# Fitting a nanobody to mycothiol acetyltransferase

A histidine stands on a helix of the target, bacterial mycothiol acetyltransferase, offering a ring that can both pack against hydrophobic side chains and form hydrogen bonds. The binder facing it is a nanobody.

Target sequence: MEVDLVIRPAAACDCETIASFNCHLAMESEGRLLDRNVVAGGVARALEHPAYCRYFVAEIQGQVIGQTMITFEWSDWENGLIWWIQSVYIHPDYRRQGYFRKIFEWIVEQVRQDPDAVGLRLYVDRHNQPALATYEKLGMSRMDYLIYELKYKQDGDS

Starting nanobody: QVQLQESGGGSVQAGGSLKLSCAASGRTDSINVMGWFRQAPGQDREFVATIDKVNLPLYADSVKGRFTISRDNAKNTGYLQMNSLKPEDTAVYYCAAGTNFFSIEAEHYDYWGQGTQVTVSS

Predicted structure:
């Protein structure tokens, strides 16, 4: 029997770890440098407002090795909540050991057990074939929507 | 209002090991990132390694696998274990601390030590 992964809601004591993971995620995935203190403030505020978003942390033997952030969309047409996976981060030393899949499957099970949940959505790079295949095996379907954005706040000349 | 003091530099033969320490004093609760940079004569200062409050590190490619950065938050001390040293590692090594950014760029570090010499002879 392998060591069990435990996934739980994040608490105030996890704020610094989550902020660190978010900064590493931004650097690794986009080459973006985030202000650690701004991110920590954003995480702290998020923990006080679970109706907007929730963090979950993944632990092995009491060590936090990963996290995911979920946001919620109210669907008045379906009278319920759509869960959005906004991010998943795994500590580099714990990658390629099946923990990403375990975290994702845990989220799917939470959605299935929640009587207010009416769906689960995420964004994925359309060129990420391994991720696309994984989501399809888990029963997800590709939607035909496009994302349009109007930016009000510029973070430099982009 | 943070002071950094390096120790542990010295001379060693190629293939040897050294462990650098960086003790922080003052308003150490503001430190998010501790890092190491180095500068050889006639060259620009070069990133070596950095580590955040939760001990998640980042290394320059030139030292990855040979150097290990760590920090002890209770002692406000950072460490750089340098193994398999090469003559190319000869430089003055500087400890740096930052308050905001987890970065490989020297300009994002607010506090600097005075440096400690590491010399690796062939």
């Amino acid at each position: 029997m392998e060591v069990d992964l435990v996934i739980r809601p994040a608490a105030a004591c996890d704020c610094e770890t989550i902020a660190s993971f978010n900064c590493h995620l931004a650097m690794e995935s986009e080459g973006r440098l985030l202000d650690r203190n701004v991110v920590a403030g954003g995480v702290a505020r998020a923990l006080e407002h679970p109706a907007y978003c929730r963090y979950f942390v993944a632990e092995i033997q009491g060590q936090v090795i990963g996290q995911t952030m979920i946001t919620f969309e109210w669907s008045d047409w379906e009278n319920g909540l759509i869960w959005w996976i906004q991010s998943v981060y795994i500590h580099p030393d714990y990658r390629r050991q099946g923990y990403f899949r375990k975290i994702f499957e845990w989220i799917v099970e939470q959605v299935r057990q929640d009587p207010d949940a009416v769906g689960l959505r995420l964004y994925v790079d359309r060129h990420n074939q391994p991720a696309l295949a994984t989501y399809e095996k888990l029963g997800m379907s590709r939607m035909d929507y496009l994302i349009y954005e109007l930016k009000y706040k510029q973070d430099g000349d982009s | 209002q943070v002071q950094l003091q390096e120790s542990g530099g010295g001379s060693v033969q190629a293939g040897g090991s050294l462990k650098l320490s960086c003790a922080a004093s003052g308003r150490t609760d503001s430190i998010n990132v501790m890092g190491w940079f180095r500068q050889a004569p006639g060259q620009d200062r070069e990133f070596v390694a950095t580590i955040d409050k939760v001990n998640l590190p980042l290394y320059a490619d030139s030292v990855k696998g040979r150097f290990t950065i760590s920090r002890d938050n209770a002692k406000n001390t950072g460490y750089l274990q340098m193994n398999s040293l090469k003559p190319e590692d000869t430089a003055v090594y500087y400890c740096a601390a930052g308050t905001n950014f987890f970065s490989i760029e020297a300009e994002h570090y607010d506090y600097w030590g005075q440096g400690t010499q590491v010399t690796v002879s062939s």

All structures and binding effects here are computed, not measured. Numbering runs sequentially along each chain rather than following an antibody scheme. Each candidate is compared with the baseline, the best design so far. Edited residues always belong to the nanobody, and the residues they touch belong to the target.

## The binding loops around the target's Leu33 and Asp35

Leu56, in CDR2, packs against Phe21, His24, His91 and Pro92. In CDR3, Phe101 covers Leu33, Leu34 and Asp35, and His108 touches Leu33. With Leu56→Tyr, Phe101→Tyr and His108→Asp, would the complex be more or less stable?

Prediction: less stable, with no reliable docking arrangement. All three edits add polar groups at packing contacts, which may be costly.

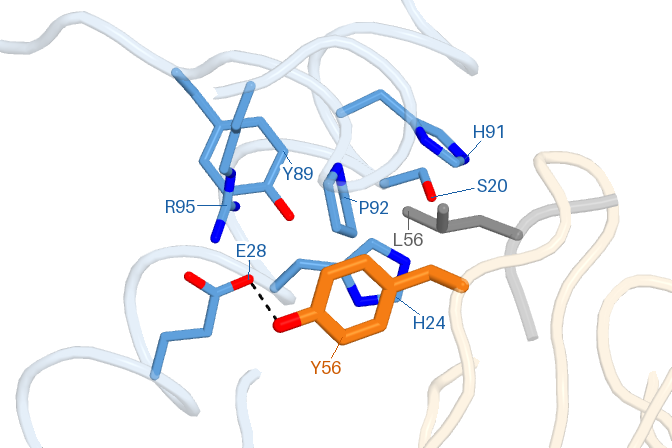
Leu56→Tyr near the target's His24, His91 and Pro92, with the old side chain gray, the new one orange and target residues blue. Each close-up shows one of several predicted models, with close polar atoms joined by dashes; the text counts only contacts that most of the models share.

Asn100 hydrogen-bonds to Asp35 and Asn37 and pairs backbones with Arg36, while Phe101 and Ser103 both touch Leu33. Would Asn100→Arg, Phe101→Leu and Ser103→Leu disrupt binding?

Prediction: yes, binding suffers, and the nanobody's placement is uncertain. A long arginine may be unable to reproduce asparagine's short-range hydrogen bonds.

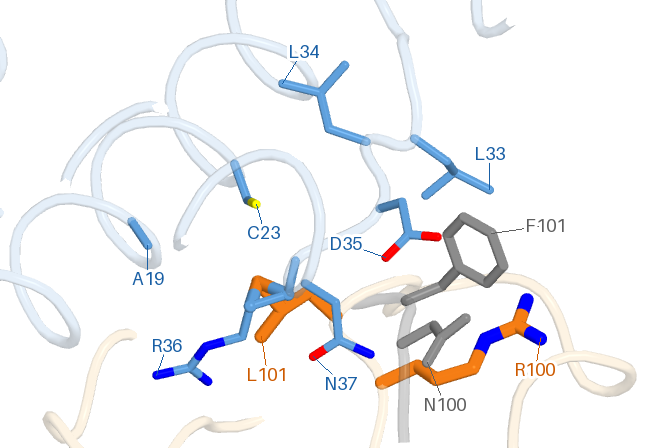
Phe101→Leu and Asn100→Arg beside the target's Leu33, Asp35 and Arg36.

Pro57 only grazes His24, while Asn100 and Phe101 share Asp35. How do Pro57→Tyr, Asn100→Met and Phe101→Ile change affinity?

Prediction: they probably lower it, and no clear pose emerges. Methionine lacks asparagine's hydrogen-bonding amide, though losing proline's rigidity could also matter.

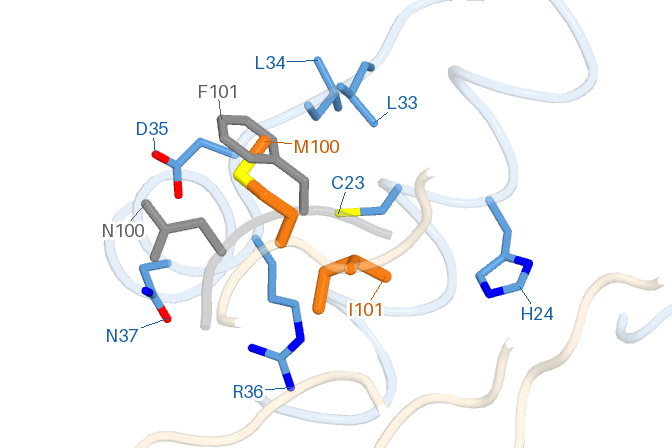
Phe101→Ile and Asn100→Met, overlaid on the baseline pose near the target's Leu33, Asp35 and Asn37.

Lys53 brushes Glu16 and Arg36, Asn55 has no lasting contact, and His108 rests on Leu33. Would Lys53→Arg, Asn55→Gly and His108→Asp make the complex more or less stable?

Prediction: less stable, without a dependable pose. A carboxylate may be a poor partner for the target's leucine, but that edit is not tested alone.

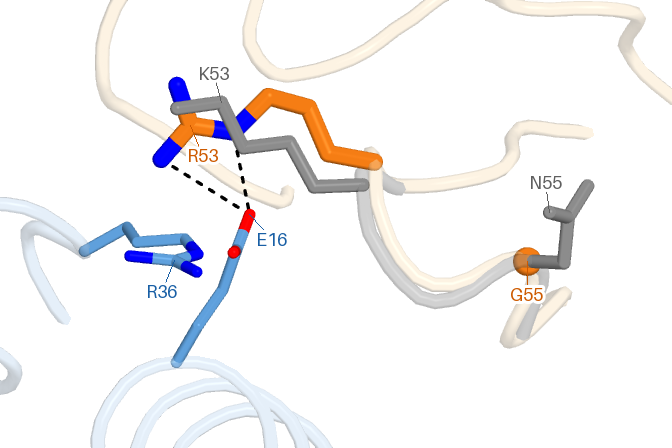
Lys53→Arg and Asn55→Gly, with the target's Glu16 and Arg36.

Asn32, in CDR1, packs on Arg36 and hydrogen-bonds to Asn37. Asn100 bonds to Asp35 and Asn37, and Phe102 lies against His24. Would Asn32→Lys, Asn100→Tyr and Phe102→Tyr disrupt binding?

Prediction: yes, binding weakens and the pose is unresolved. Replacing both asparagines may undo their hydrogen bonds. The baseline is still the starting nanobody.

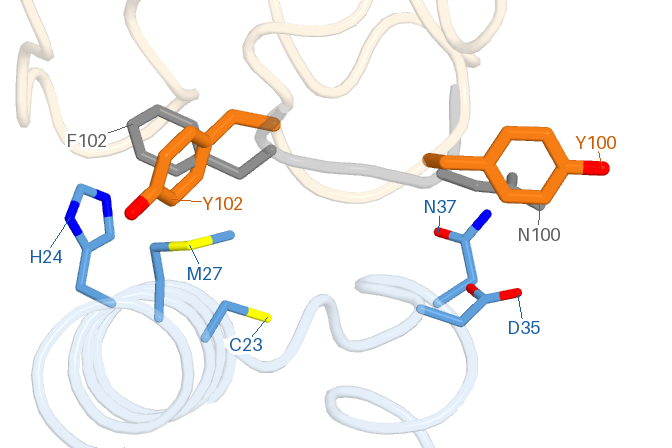
Phe102→Tyr and Asn100→Tyr, overlaid on the baseline pose near the target's His24, Met27 and Asp35.

## CDR2 and CDR3 around the target's His24

Lys53 lightly touches Glu16 and Arg36, and Leu56 sits among Phe21, His24, His91 and Pro92. How do Lys53→Arg and Leu56→Val change affinity?

Prediction: they probably raise it, and both enter the baseline. Val56 keeps His24, His91 and Pro92. The nanobody's Asp52 gives up a hydrogen bond to Ser20 and packs on His24, its Val54 reaches Ser20, and its Asn32 bonds to Arg36. The shorter valine may let the loop settle closer. Arg53 lies near the target's equally positive Arg36, so its contacts do not explain the gain.

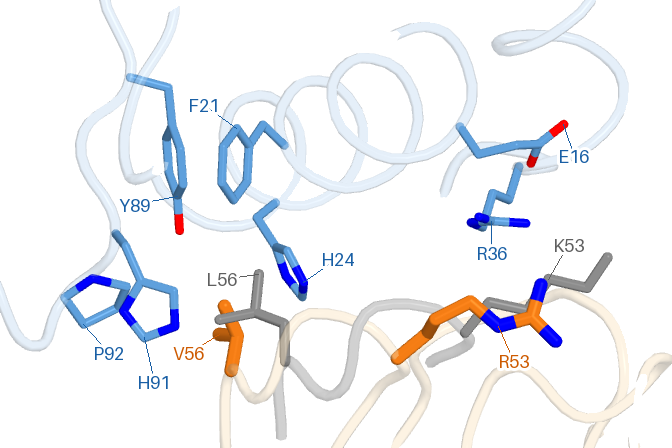
Leu56→Val and Lys53→Arg among the target's His24, Arg36, His91 and Pro92.

Leu58 has no consistent contact, whereas Phe101 packs against Leu33, Leu34 and Asp35. With Leu58→Phe and Phe101→Ser, would the complex be more or less stable?

Prediction: more stable, and both edits are kept. Phe58 reaches Glu28, and Ser101 hydrogen-bonds to the backbone of Leu34 and Arg36. The nanobody's Asp52 regains Ser20, its Val56 meets Phe21, and its Val54 trades other contacts for Glu16. Exposed target backbone may suit a small hydroxyl better than a bulky group, though Phe58 could account for the gain too.

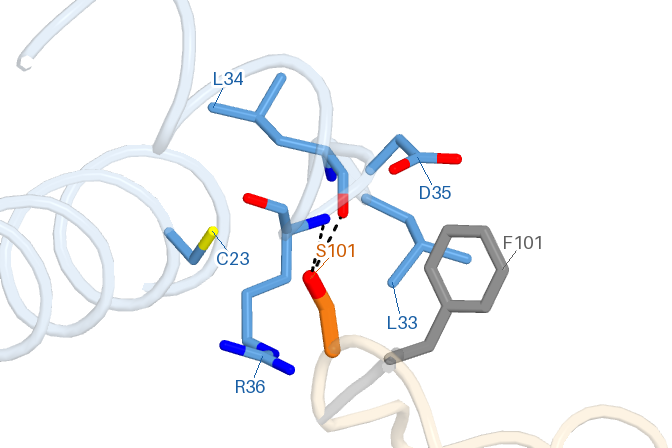
Phe101→Ser beside the target's Leu33, Leu34, Asp35 and Arg36.

Asp52 now bonds to Ser20 and packs on His24, and Ser101 bonds to the backbone of Leu34 and Arg36. Would Asp52→Leu and Ser101→Leu disrupt binding?

Prediction: yes, severely, with no trustworthy pose. Leucine side chains cannot form hydrogen bonds, so two polar anchors are probably lost together.

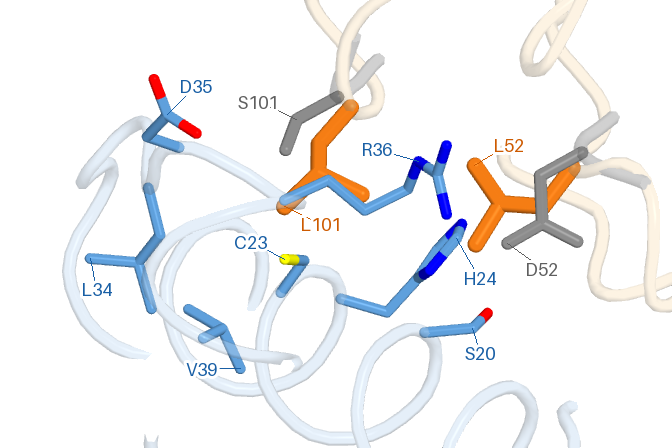
Ser101→Leu and Asp52→Leu, overlaid on the baseline pose near the target's Ser20, Leu34 and Arg36.

Val33 makes no regular contact, Asn55 now has a backbone hydrogen bond to His91, and Phe102 packs on His24 and Met27. How do Val33→Ile, Asn55→Gly and Phe102→Val change affinity?

Prediction: they probably raise it, and all three join the baseline. Ile33 stays clear of the target, Gly55 keeps the backbone bond, and Val102 adds Cys23. The nanobody's Val54, Val56 and Phe58 pick up Ser20, Pro92 and Met27, respectively, while its Ser101 loses the bond to Arg36. Smaller residues at 55 and 102 may allow a closer fit against the helix.

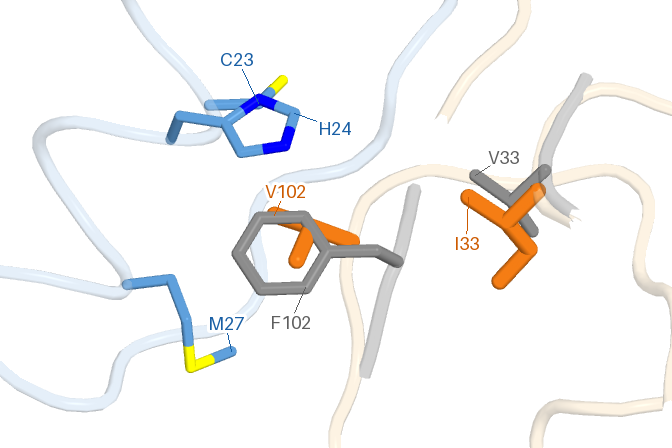
Phe102→Val and Val33→Ile, with the target's Cys23, His24 and Met27.

Gly55 bonds to His91 through its backbone, and Val102 touches Cys23, His24 and Met27. Would Gly55→Ser and Val102→Phe make the complex more or less stable?

Prediction: much less stable. Ser55 keeps the bond, but Phe102 misses Cys23. The nanobody also loses the contacts of Val54 with Ser20, Phe58 with Met27, and Asn100 with Asp35. This partial reversal supports the idea that compactness matters at one or both positions.

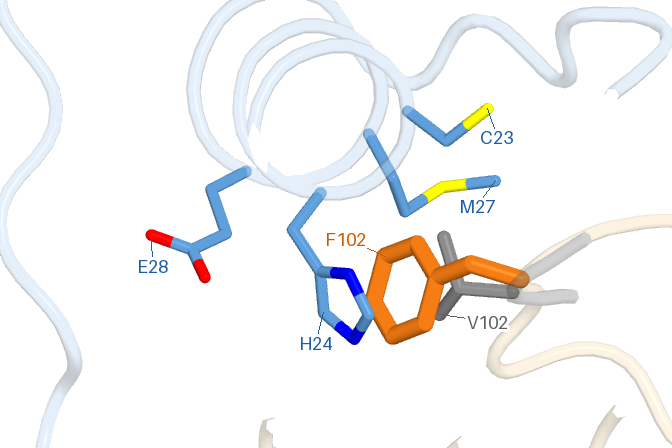
Val102→Phe against the target's Cys23, His24, Met27 and Glu28.

## The target's Ser20 and the surrounding surface

Val54 packs on Glu16, Thr17 and Ser20, and Asn100 hydrogen-bonds to Asp35 and the backbone of Arg36. Would Val54→Asn and Asn100→Glu disrupt binding?

Prediction: yes, strongly. Asn54 gives up that packing and makes a backbone bond to His91. Glu100 keeps the Arg36 bond but brings negative charge close to Asp35. The nanobody's Ser101 takes over Ser20 from its Asp52. Repulsion and lost packing plausibly outweigh the new contacts.

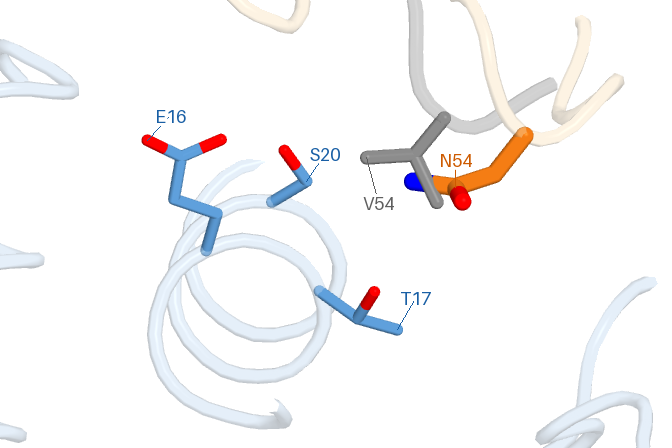
Val54→Asn beside the target's Glu16, Thr17 and Ser20.

Asp52 bonds to Ser20, and Ser103 skims Met27 and Leu33. Val56 packs on Phe21, His24, Tyr89 and Pro92, with a backbone bond to His24. How do Asp52→Leu, Val56→Pro and Ser103→Asp change affinity?

Prediction: they probably lower it sharply, leaving the docking undetermined. Leucine cannot replace aspartate's hydrogen bond, and proline, lacking a backbone NH, may break the one to His24.

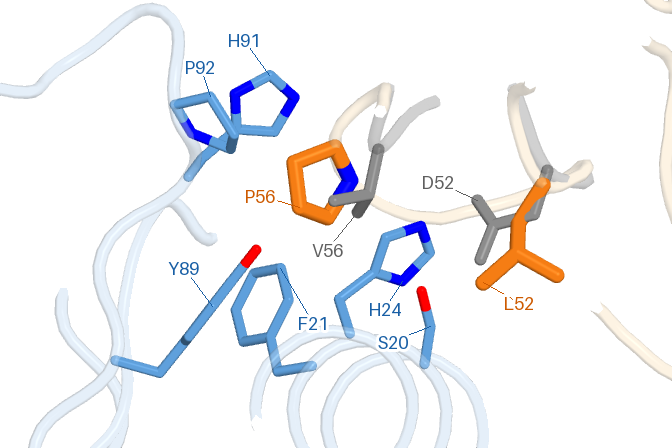
Val56→Pro and Asp52→Leu, overlaid on the baseline pose near the target's Ser20, His24 and Pro92.

Val54 rests on Glu16, Thr17 and Ser20, while Ser103 hardly reaches Met27 and Leu33. With Val54→Ile and Ser103→Tyr, would the complex be more or less stable?

Prediction: less stable. Ile54 keeps the same partners and Tyr103 packs on Met27 and Leu33, but the nanobody's Pro57 loses His91. Added bulk may shift the fit, though the contacts do not clearly explain the decline.

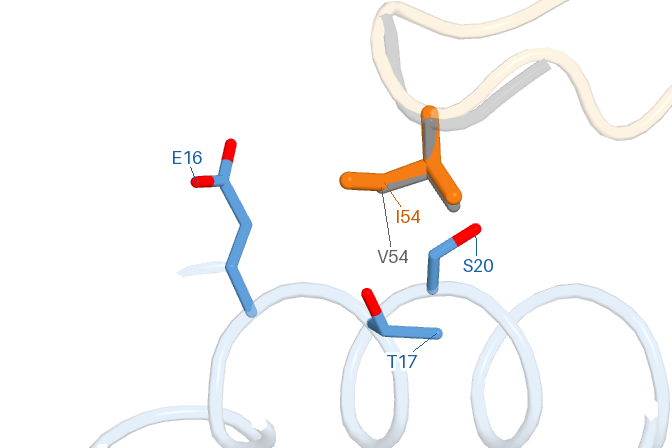
Val54→Ile against the target's Glu16, Thr17 and Ser20.

Asp52 hydrogen-bonds to Ser20, and Asn100 to Asp35 and the backbone of Arg36. Would Asp52→His and Asn100→Asp disrupt binding?

Prediction: yes, badly, and no convincing pose forms. Aspartate has asparagine's shape but would probably repel the target's Asp35, and histidine may be too large at 52.

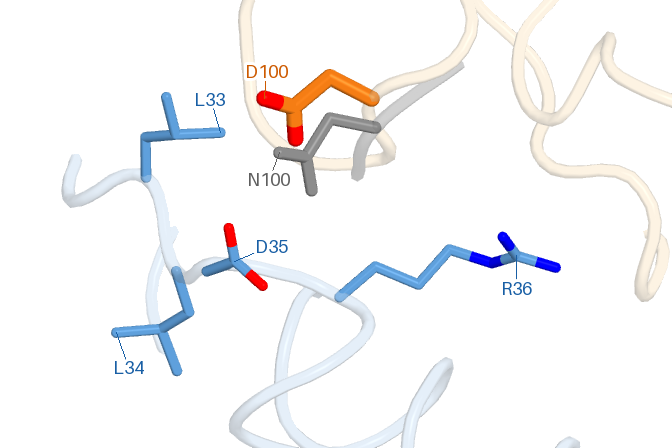
Asn100→Asp, overlaid on the baseline pose near the target's Leu34, Asp35 and Arg36.

Asp52 bonds to Ser20, Arg53 lies close to Arg36, and Val102 packs on Cys23, His24 and Met27. How do Asp52→Thr, Arg53→Trp and Val102→Phe change affinity?

Prediction: they probably lower it greatly, and the binding mode is unclear. Any relief of repulsion between the arginines seems outweighed by two bulky rings, the missing carboxylate, or both.

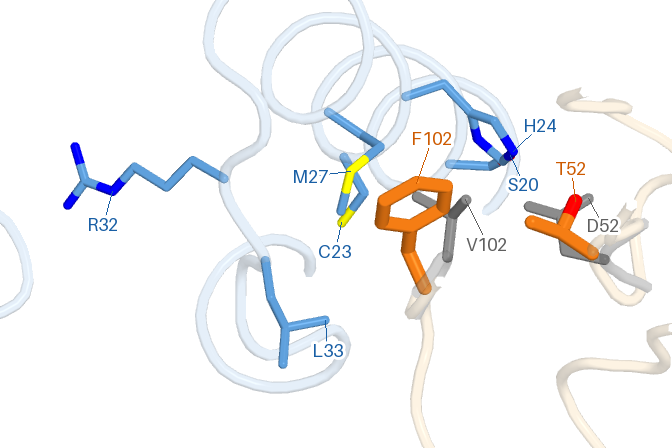
Val102→Phe and Asp52→Thr, overlaid on the baseline pose near the target's Ser20, His24 and Met27.

Asp52 holds Ser20, Val56 nestles among Phe21, His24, Tyr89 and Pro92, and Phe58 lies on Met27 and Glu28. Would Asp52→Lys, Val56→Met and Phe58→Tyr make the complex more or less stable?

Prediction: far less stable, with no settled pose. Reversing the charge at 52 and lengthening the side chain at 56 are both plausible causes.

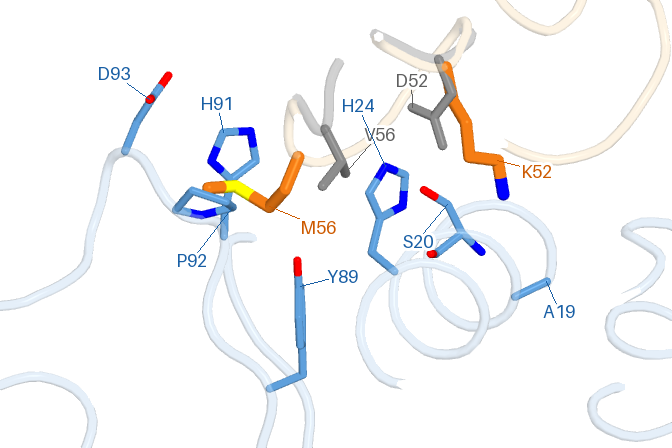
Val56→Met and Asp52→Lys, overlaid on the baseline pose near the target's Ser20, His24 and Tyr89.

## What the target wants

The best design carries Val33→Ile, Lys53→Arg, Asn55→Gly, Leu56→Val, Leu58→Phe, Phe101→Ser and Phe102→Val. It is predicted to bind far better than the starting nanobody, with a confidently modelled interface.

Final nanobody: QVQLQESGGGSVQAGGSLKLSCAASGRTDSINIMGWFRQAPGQDREFVATIDRVGVPFYADSVKGRFTISRDNAKNTGYLQMNSLKPEDTAVYYCAAGTNSVSIEAEHYDYWGQGTQVTVSS

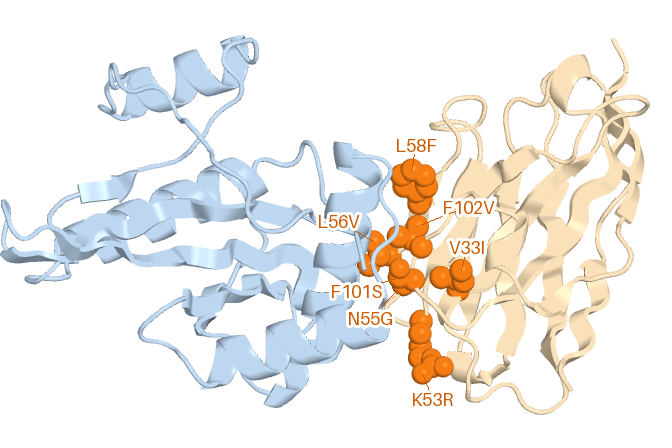
The whole final complex, with the target pale blue, the nanobody pale orange and side chains that differ from the start as orange spheres.

Because every candidate combines edits, preferences at single positions remain inferences. The predictions favor compact hydrophobic residues against the target's helix: Val54 on Glu16, Thr17 and Ser20, Val56 among Phe21, His24, Tyr89 and Pro92, and Val102 on Cys23, His24 and Met27. The nanobody's Gly55 and Pro57 meet the target's His91, and there is room for an aromatic Phe58 over Met27 and Glu28.

They also favor short polar side chains on the nanobody: Asp52 facing Ser20, a neutral Asn100 facing Asp35, and Ser101 bonding to the backbone of Leu34. Every candidate that replaces Asp52 or Asn100 is predicted to bind worse. The changes to avoid are negative charge beside the target's Asp35, loss of these hydrogen-bonding groups, and extra bulk at nanobody positions 54, 56, 101 and 102.